# Substitution by substitution: a nanobody against DEO34_05110

The target is the UPF0235 protein DEO34_05110 from Gammaproteobacteria.

Target sequence: MSVRNIQFSLRPRIIKEFFALHKNGDELPVWLIWKHEGWLVQLAIRSGARETRADGVLNDRLKLFVKAPPIEGRANQTIIAAIAEAVDTTRSGVQLVSGLKSKQKSVRIELPREAGMRLSQQLASIGH

Starting nanobody, numbered sequentially along the chain: QVQLVESGGGLVQAGGSLRLACIASGRTDSITRMAWFRQAPGKEREFVAAIGLILGRTYYGESVKGRFTISRDNAKNTVYLQMNRLKPEDTAVYFCAASESAGARAPDPEAYAFWGQGTQVTVSS

All structures here are computed, so every effect on binding is a prediction rather than a measurement.

Mutant 1. What does A102F do in the binder's CDR3? Prediction: affinity is essentially unchanged. The alanine only grazes target residues A84, E85, D88 and T89, whereas phenylalanine rests against A84 and E85. The ring fits, but the extra contact brings no clear benefit, and the starting design remains the current lead.

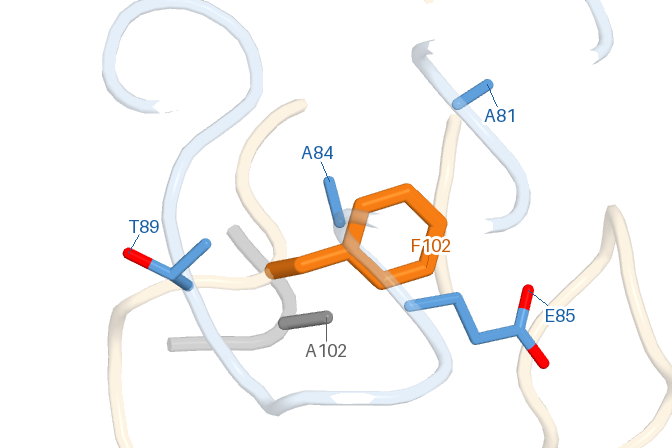
A102F near target A81, A84, E85 and T89, with the old side chain gray, the new one orange and the target's residues blue. Throughout, dashed lines are the polar contacts of just the one model drawn; some don't hold up in repeat predictions, and the text doesn't count them.

Mutant 2. How does I54D/A102S, spanning CDR2 and CDR3, fare? Prediction: a large loss, with no reliable bound arrangement. In the current lead, I54 lies against target A82 and its backbone hydrogen-bonds to target E85. An aspartate would put negative charge beside that glutamate, a plausible source of repulsion, though the serine may also contribute.

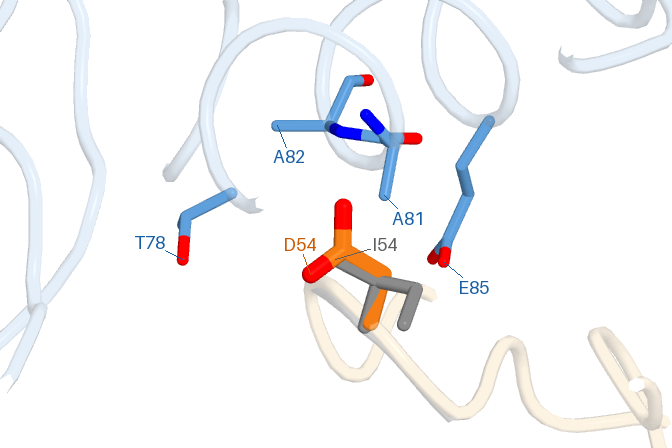
I54D overlaid on the earlier design's pose, with target T78, A81, A82 and E85.

Mutant 3. What happens with I54A alone? Prediction: affinity holds about level. The alanine touches target A81 instead of A82 and keeps the backbone hydrogen bond to E85. In this design, the main chain at position 54 seems to matter more than the isoleucine's bulk. The current lead stays.

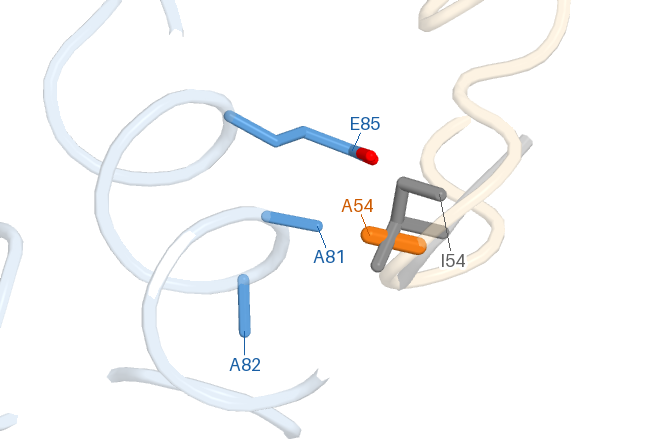
I54A beside target A81, A82 and E85.

Mutant 4. Does R57K, in CDR2, change anything? Prediction: affinity rises. The arginine hydrogen-bonds to the backbone of target A86. Lysine preserves that bond, lies against target E85, bonds to it through the main chain and forms a salt bridge with target D88. Binder Y59 also gains a hydrogen bond to D88. The charge is the same, so the slimmer lysine probably just fits this acidic patch better. This mutant becomes the current lead.

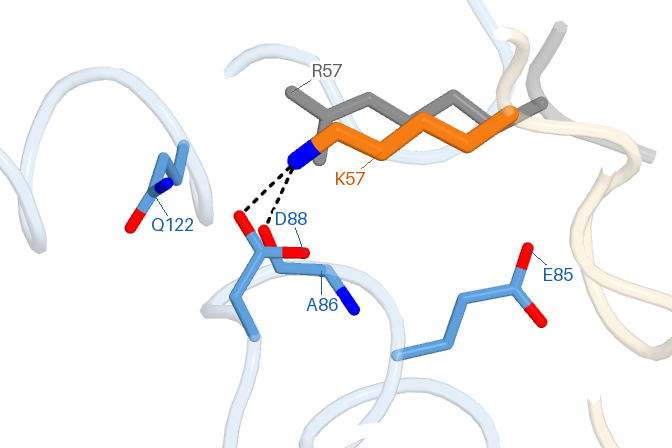
R57K with target E85, A86, D88 and Q122.

Mutant 5. What comes of M34V/A102N? Prediction: the pair stabilizes the complex. Position 34, in CDR1, makes no lasting target contact as either methionine or valine. At 102, asparagine turns glancing contacts into packing against target E85 and D88, where a neutral polar amide is a reasonable fit. An indirect effect of valine cannot be excluded, and both substitutions enter the current lead.

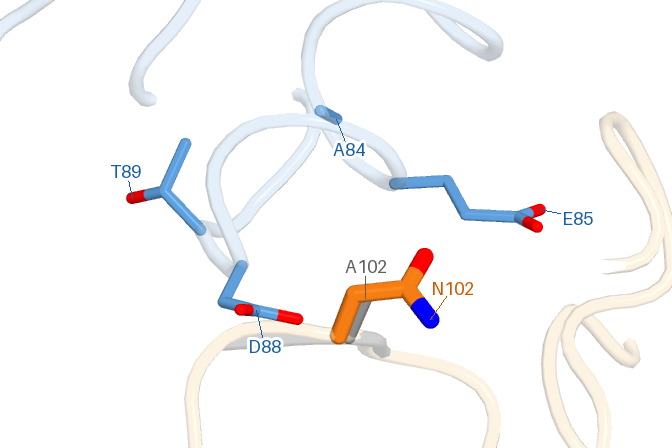
A102N with target A84, E85, D88 and T89.

Mutant 6. How does T32L/G103S compare? Prediction: it underperforms badly in silico. Leucine in CDR1 packs against target R91, which threonine only brushed, but offers nothing to its charge. Serine at 103 skims the target's D88–T90 loop just as glycine did, while binder N102 loses its packing on target E85. CDR3 may have shifted, though either substitution could be responsible.

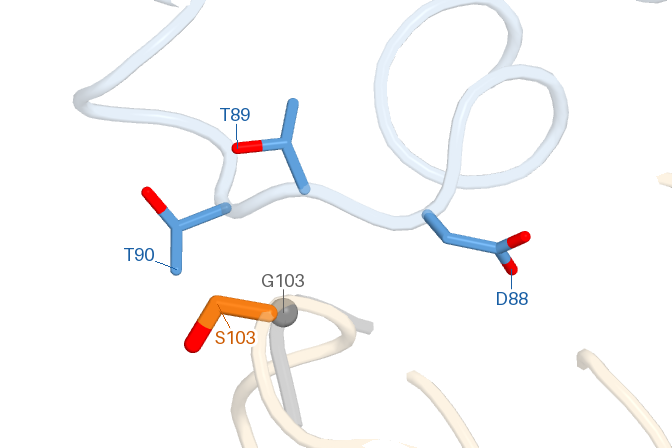
G103S next to target D88, T89 and T90.

Mutant 7. What about T32D/L55H? Prediction: a far poorer binder, for which no dependable pose emerges. Binder T32 has only faint contact with target E85 and R91, but L55 nestles among target T52, A82, E85, A86 and I126. A polar histidine ring probably suits that largely nonpolar pocket poorly. The aspartate's own effect cannot be read from this pair.

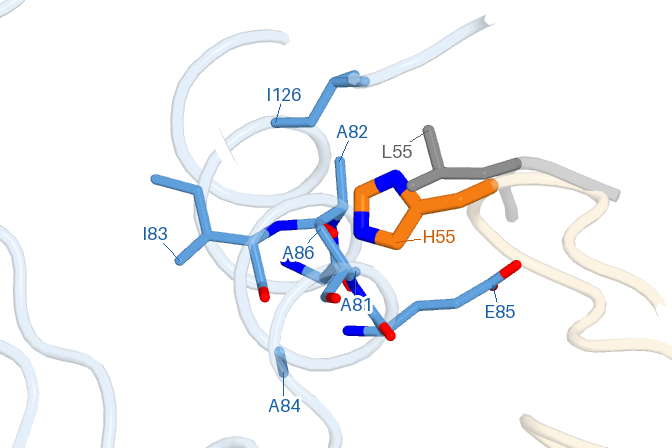
L55H placed on the earlier design's pose, with target residues A81 through A86 and I126.

Mutant 8. What follows from N102P/G103Y? Prediction: affinity falls steeply. Proline touches target A81 in place of the asparagine's partners, E85 and D88. Tyrosine leaves the loop that glycine skimmed, packing against target V94 and hydrogen-bonding to its backbone, while binder R105 meets target T90. These new contacts suggest a displaced CDR3, and they do not appear to make up for the old ones.

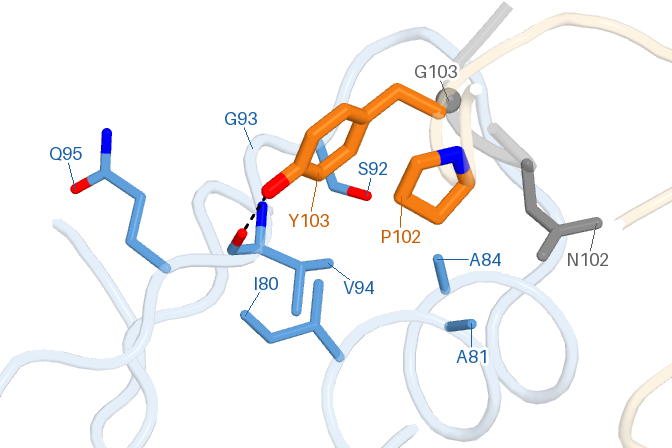
N102P/G103Y near target A81, A84 and V94, with the old binder overlaid on the new pose.

Mutant 9. Where does G56K/N102Y land? Prediction: the complex is strongly destabilized, and its geometry is uncertain. In the current lead, binder G56 hydrogen-bonds through its backbone to target E85, and N102 packs against E85 and D88. Since phenylalanine was tolerated at 102 in the starting design, suspicion leans toward the lysine, which may distort a CDR2 turn that needs glycine. Neither is tested alone.

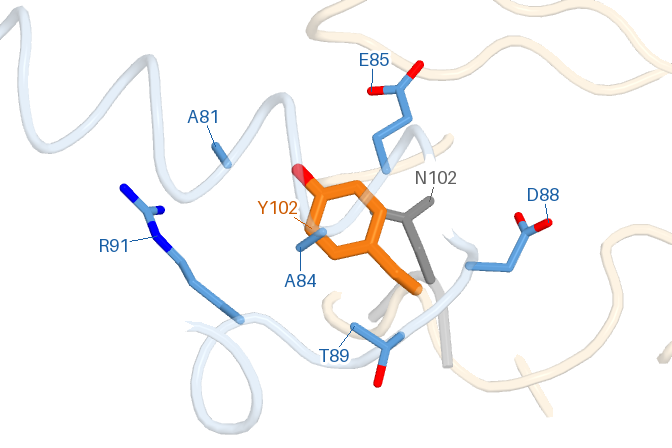
N102Y with target A84, E85, D88, T89 and R91.

Mutant 10. What is the effect of Y59F, in CDR2? Prediction: a large loss. Phenylalanine still sits against target D88, but it lacks the hydroxyl with which tyrosine hydrogen-bonds to that carboxylate. Because only one oxygen is removed, this is good evidence that the bond matters.

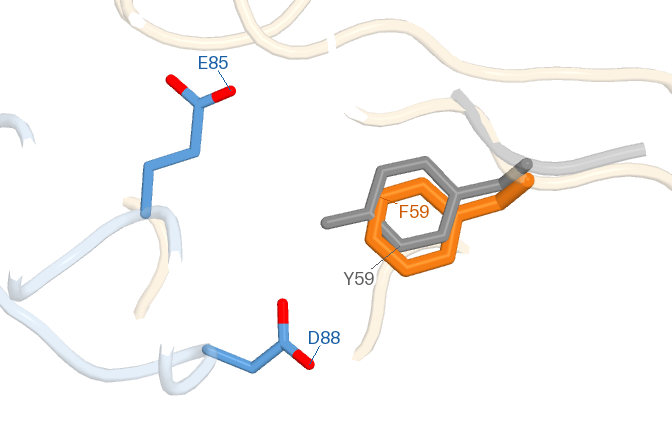
Y59F beside target E85 and D88.

Mutant 11. And G103L on its own? Prediction: affinity drops sharply. Glycine lightly touches target D88, T89 and T90, while leucine retains only a faint contact with T90. A side chain here may hold CDR3 away from the target loop, or disfavor a backbone shape that glycine adopts easily. Either would fit the mutants carrying serine and tyrosine at this position.

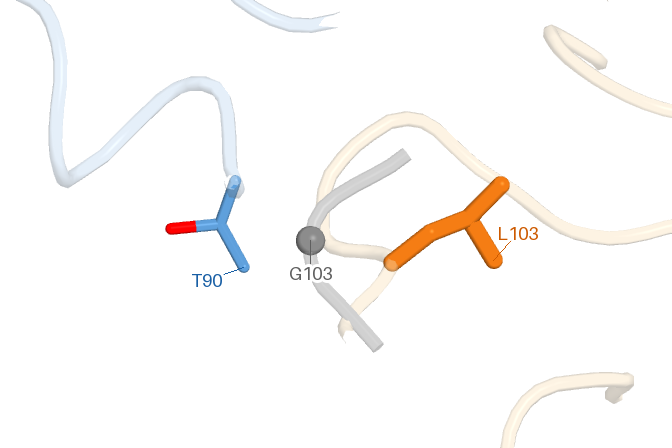
G103L near target T90, with the old binder superimposed on the new pose.

Mutant 12. How does the CDR2 pair I54L/Y59V perform? Prediction: far below the current lead. Leucine reproduces the isoleucine's contacts with target A81, A82 and E85, but valine gives up the hydrogen bond to target D88. Binder K57 loses its salt bridge to D88, which pairs with binder R105 instead, and N102 comes away from target E85. Given Y59F, the missing tyrosine is the likelier cause.

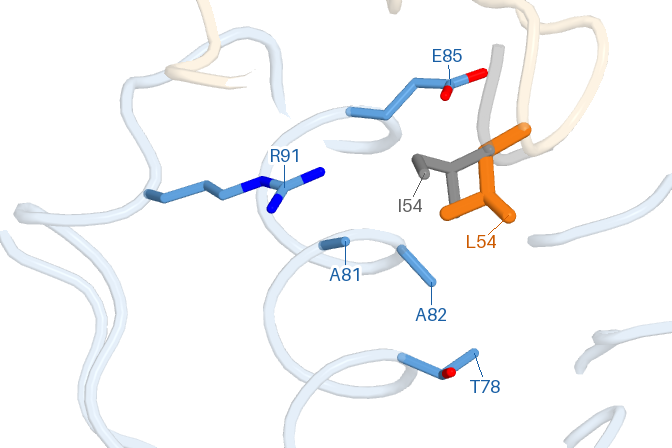
I54L with target A81, A82, E85 and R91.

Mutant 13. What does T32D/A104G bring? Prediction: a gain. Where threonine merely grazed target E85 and R91, aspartate forms a salt bridge with R91, on a target helix. In CDR3, glycine just reaches target D88, whereas alanine had no stable contact. The charge pair is an attractive explanation, though added loop flexibility may help too. Both substitutions join the current lead, in which binder N102 also makes a main-chain hydrogen bond with the backbone of target T89.

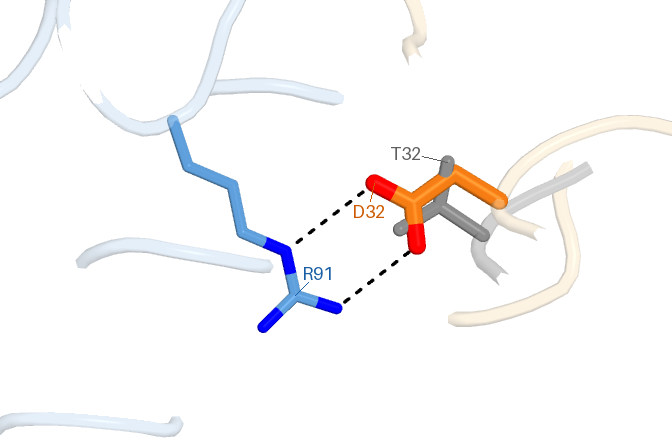
T32D and target R91.

Mutant 14. What results from I54Y/G103E? Prediction: a much poorer binder. Tyrosine keeps the contacts with target A81 and E85, trading A82 for packing and a hydrogen bond with R91. Glutamate presses against target T89 and T90, which glycine only skimmed. Binder N102 gains contact with target D88 but loses its backbone bond to T89. Replacing G103 may again be the problem, although the tyrosine could share the blame.

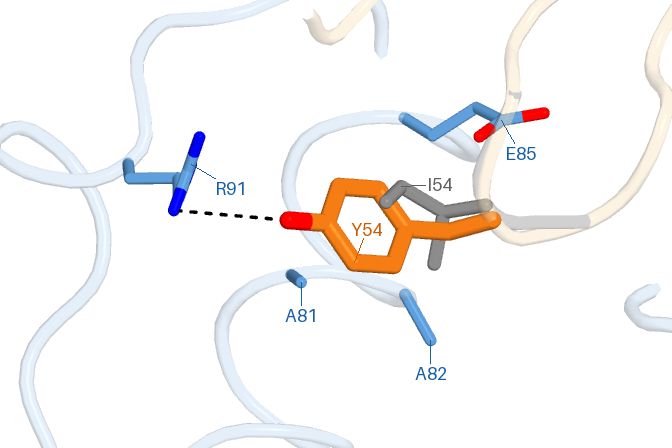
I54Y among target A81, A82, E85 and R91.

Mutant 15. How does I54A/G104Y do? Prediction: it underperforms by a wide margin in silico. Alanine keeps target A81 and the backbone bond to E85 but loses A82. Tyrosine forfeits the glycine's light touch on target D88 and finds no lasting partner. I54A was neutral in the starting design, which points tentatively to the bulk at 104, but the contacts do not explain a drop this large.

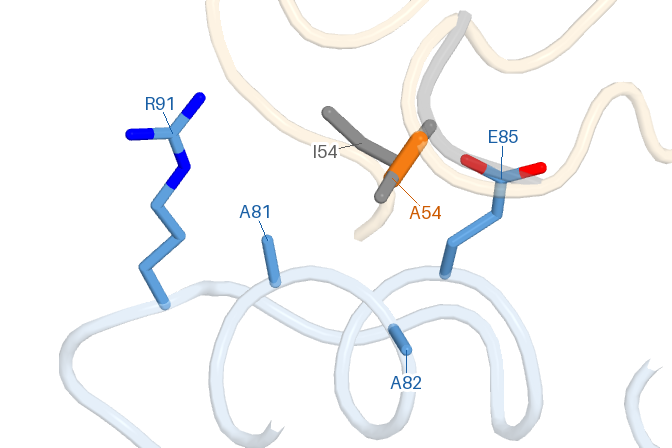
I54A with target A81, A82, E85 and R91.

Mutant 16. What does N102R do? Prediction: it greatly destabilizes the complex. The asparagine's packing on target E85 and its backbone bond with T89 both disappear, leaving arginine only a glancing contact with T90. A positive charge might seem suited to the nearby target acids, yet it forms no salt bridge with them.

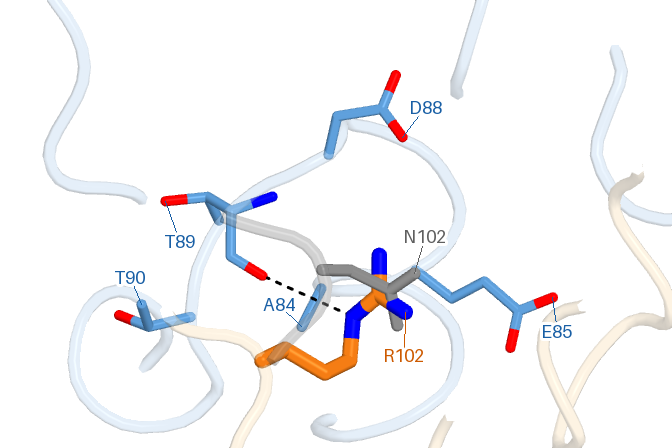
N102R near target A84, E85, D88, T89 and T90.

Mutant 17. And I54V/N102V? Prediction: affinity falls. Valine at 54 preserves the contacts with target A81, A82 and E85. Valine at 102, like arginine, loses target E85 and the backbone bond with T89 and only brushes T90. That makes position 102 the more probable source of the loss.

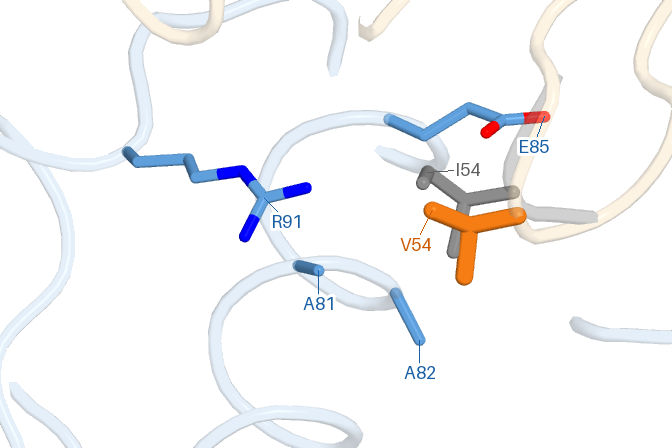
I54V beside target A81, A82, E85 and R91.

Mutant 18. What happens with L55A? Prediction: a large loss. Alanine still meets target A82 and E85 and adds a backbone hydrogen bond with G127, but it no longer reaches T52, A86 or I126. Binder K57 loses its bond to target A86, and N102 loses both E85 and T89. The leucine appears to be an anchor that also keeps other contacts in place.

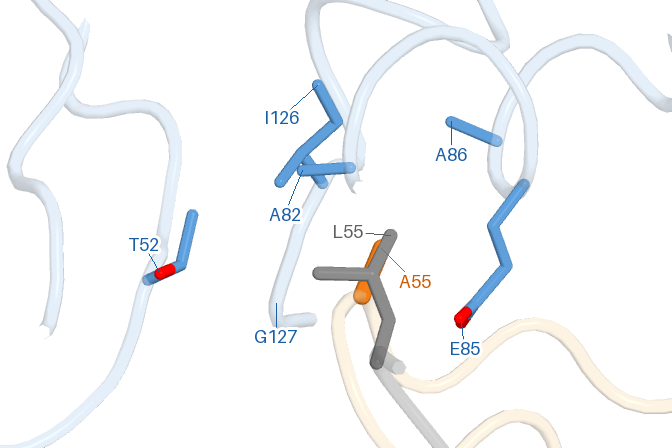
L55A with target T52, A82, E85, A86, I126 and G127.

The best design is mutant 13, which carries T32D/M34V/R57K/A102N/A104G. It is a far better predicted binder than the start, and its interface is modeled with confidence.

Final sequence: QVQLVESGGGLVQAGGSLRLACIASGRTDSIDRVAWFRQAPGKEREFVAAIGLILGKTYYGESVKGRFTISRDNAKNTVYLQMNRLKPEDTAVYFCAASESNGGRAPDPEAYAFWGQGTQVTVSS

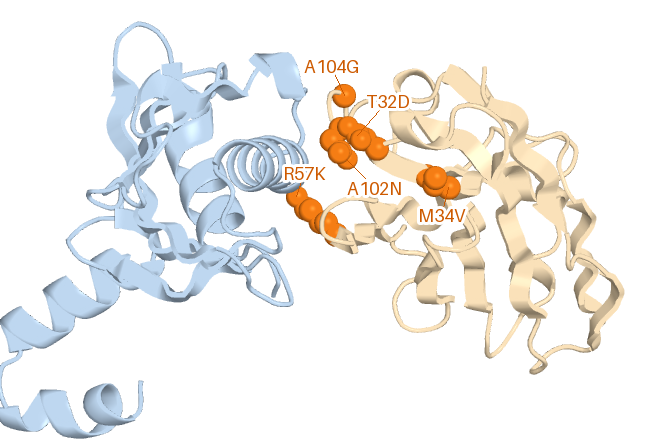
The whole final complex, with the target pale blue, the binder pale orange and side chains that differ from the start as orange spheres.

What does this target want from a binder? The predictions favor a CDR2 whose backbone, from L53 through K57, hydrogen-bonds to E85 on the target helix. Binder position 55 needs a nonpolar side chain such as leucine, long enough to reach target T52, A86 and I126. Target D88 is best served by lysine at 57 and the tyrosine hydroxyl at 59. Position 54 looks more forgiving, with isoleucine retained and alanine tolerated in the starting design.

Around that core, the models favor aspartate at binder position 32 facing target R91, asparagine at 102 against target E85 and T89, and glycine at 103 and 104. The substitutions at 32, 102 and 104 each arrived with a partner, so their individual benefits are unresolved.

The clearest things to avoid, each predicted to be costly on its own, are shrinking the binder's L55, removing the Y59 hydroxyl, and placing arginine at 102 or leucine at 103. Paired substitutions also caution against aspartate at 54, histidine at 55, lysine at 56, other side chains at 103 and bulk at 104.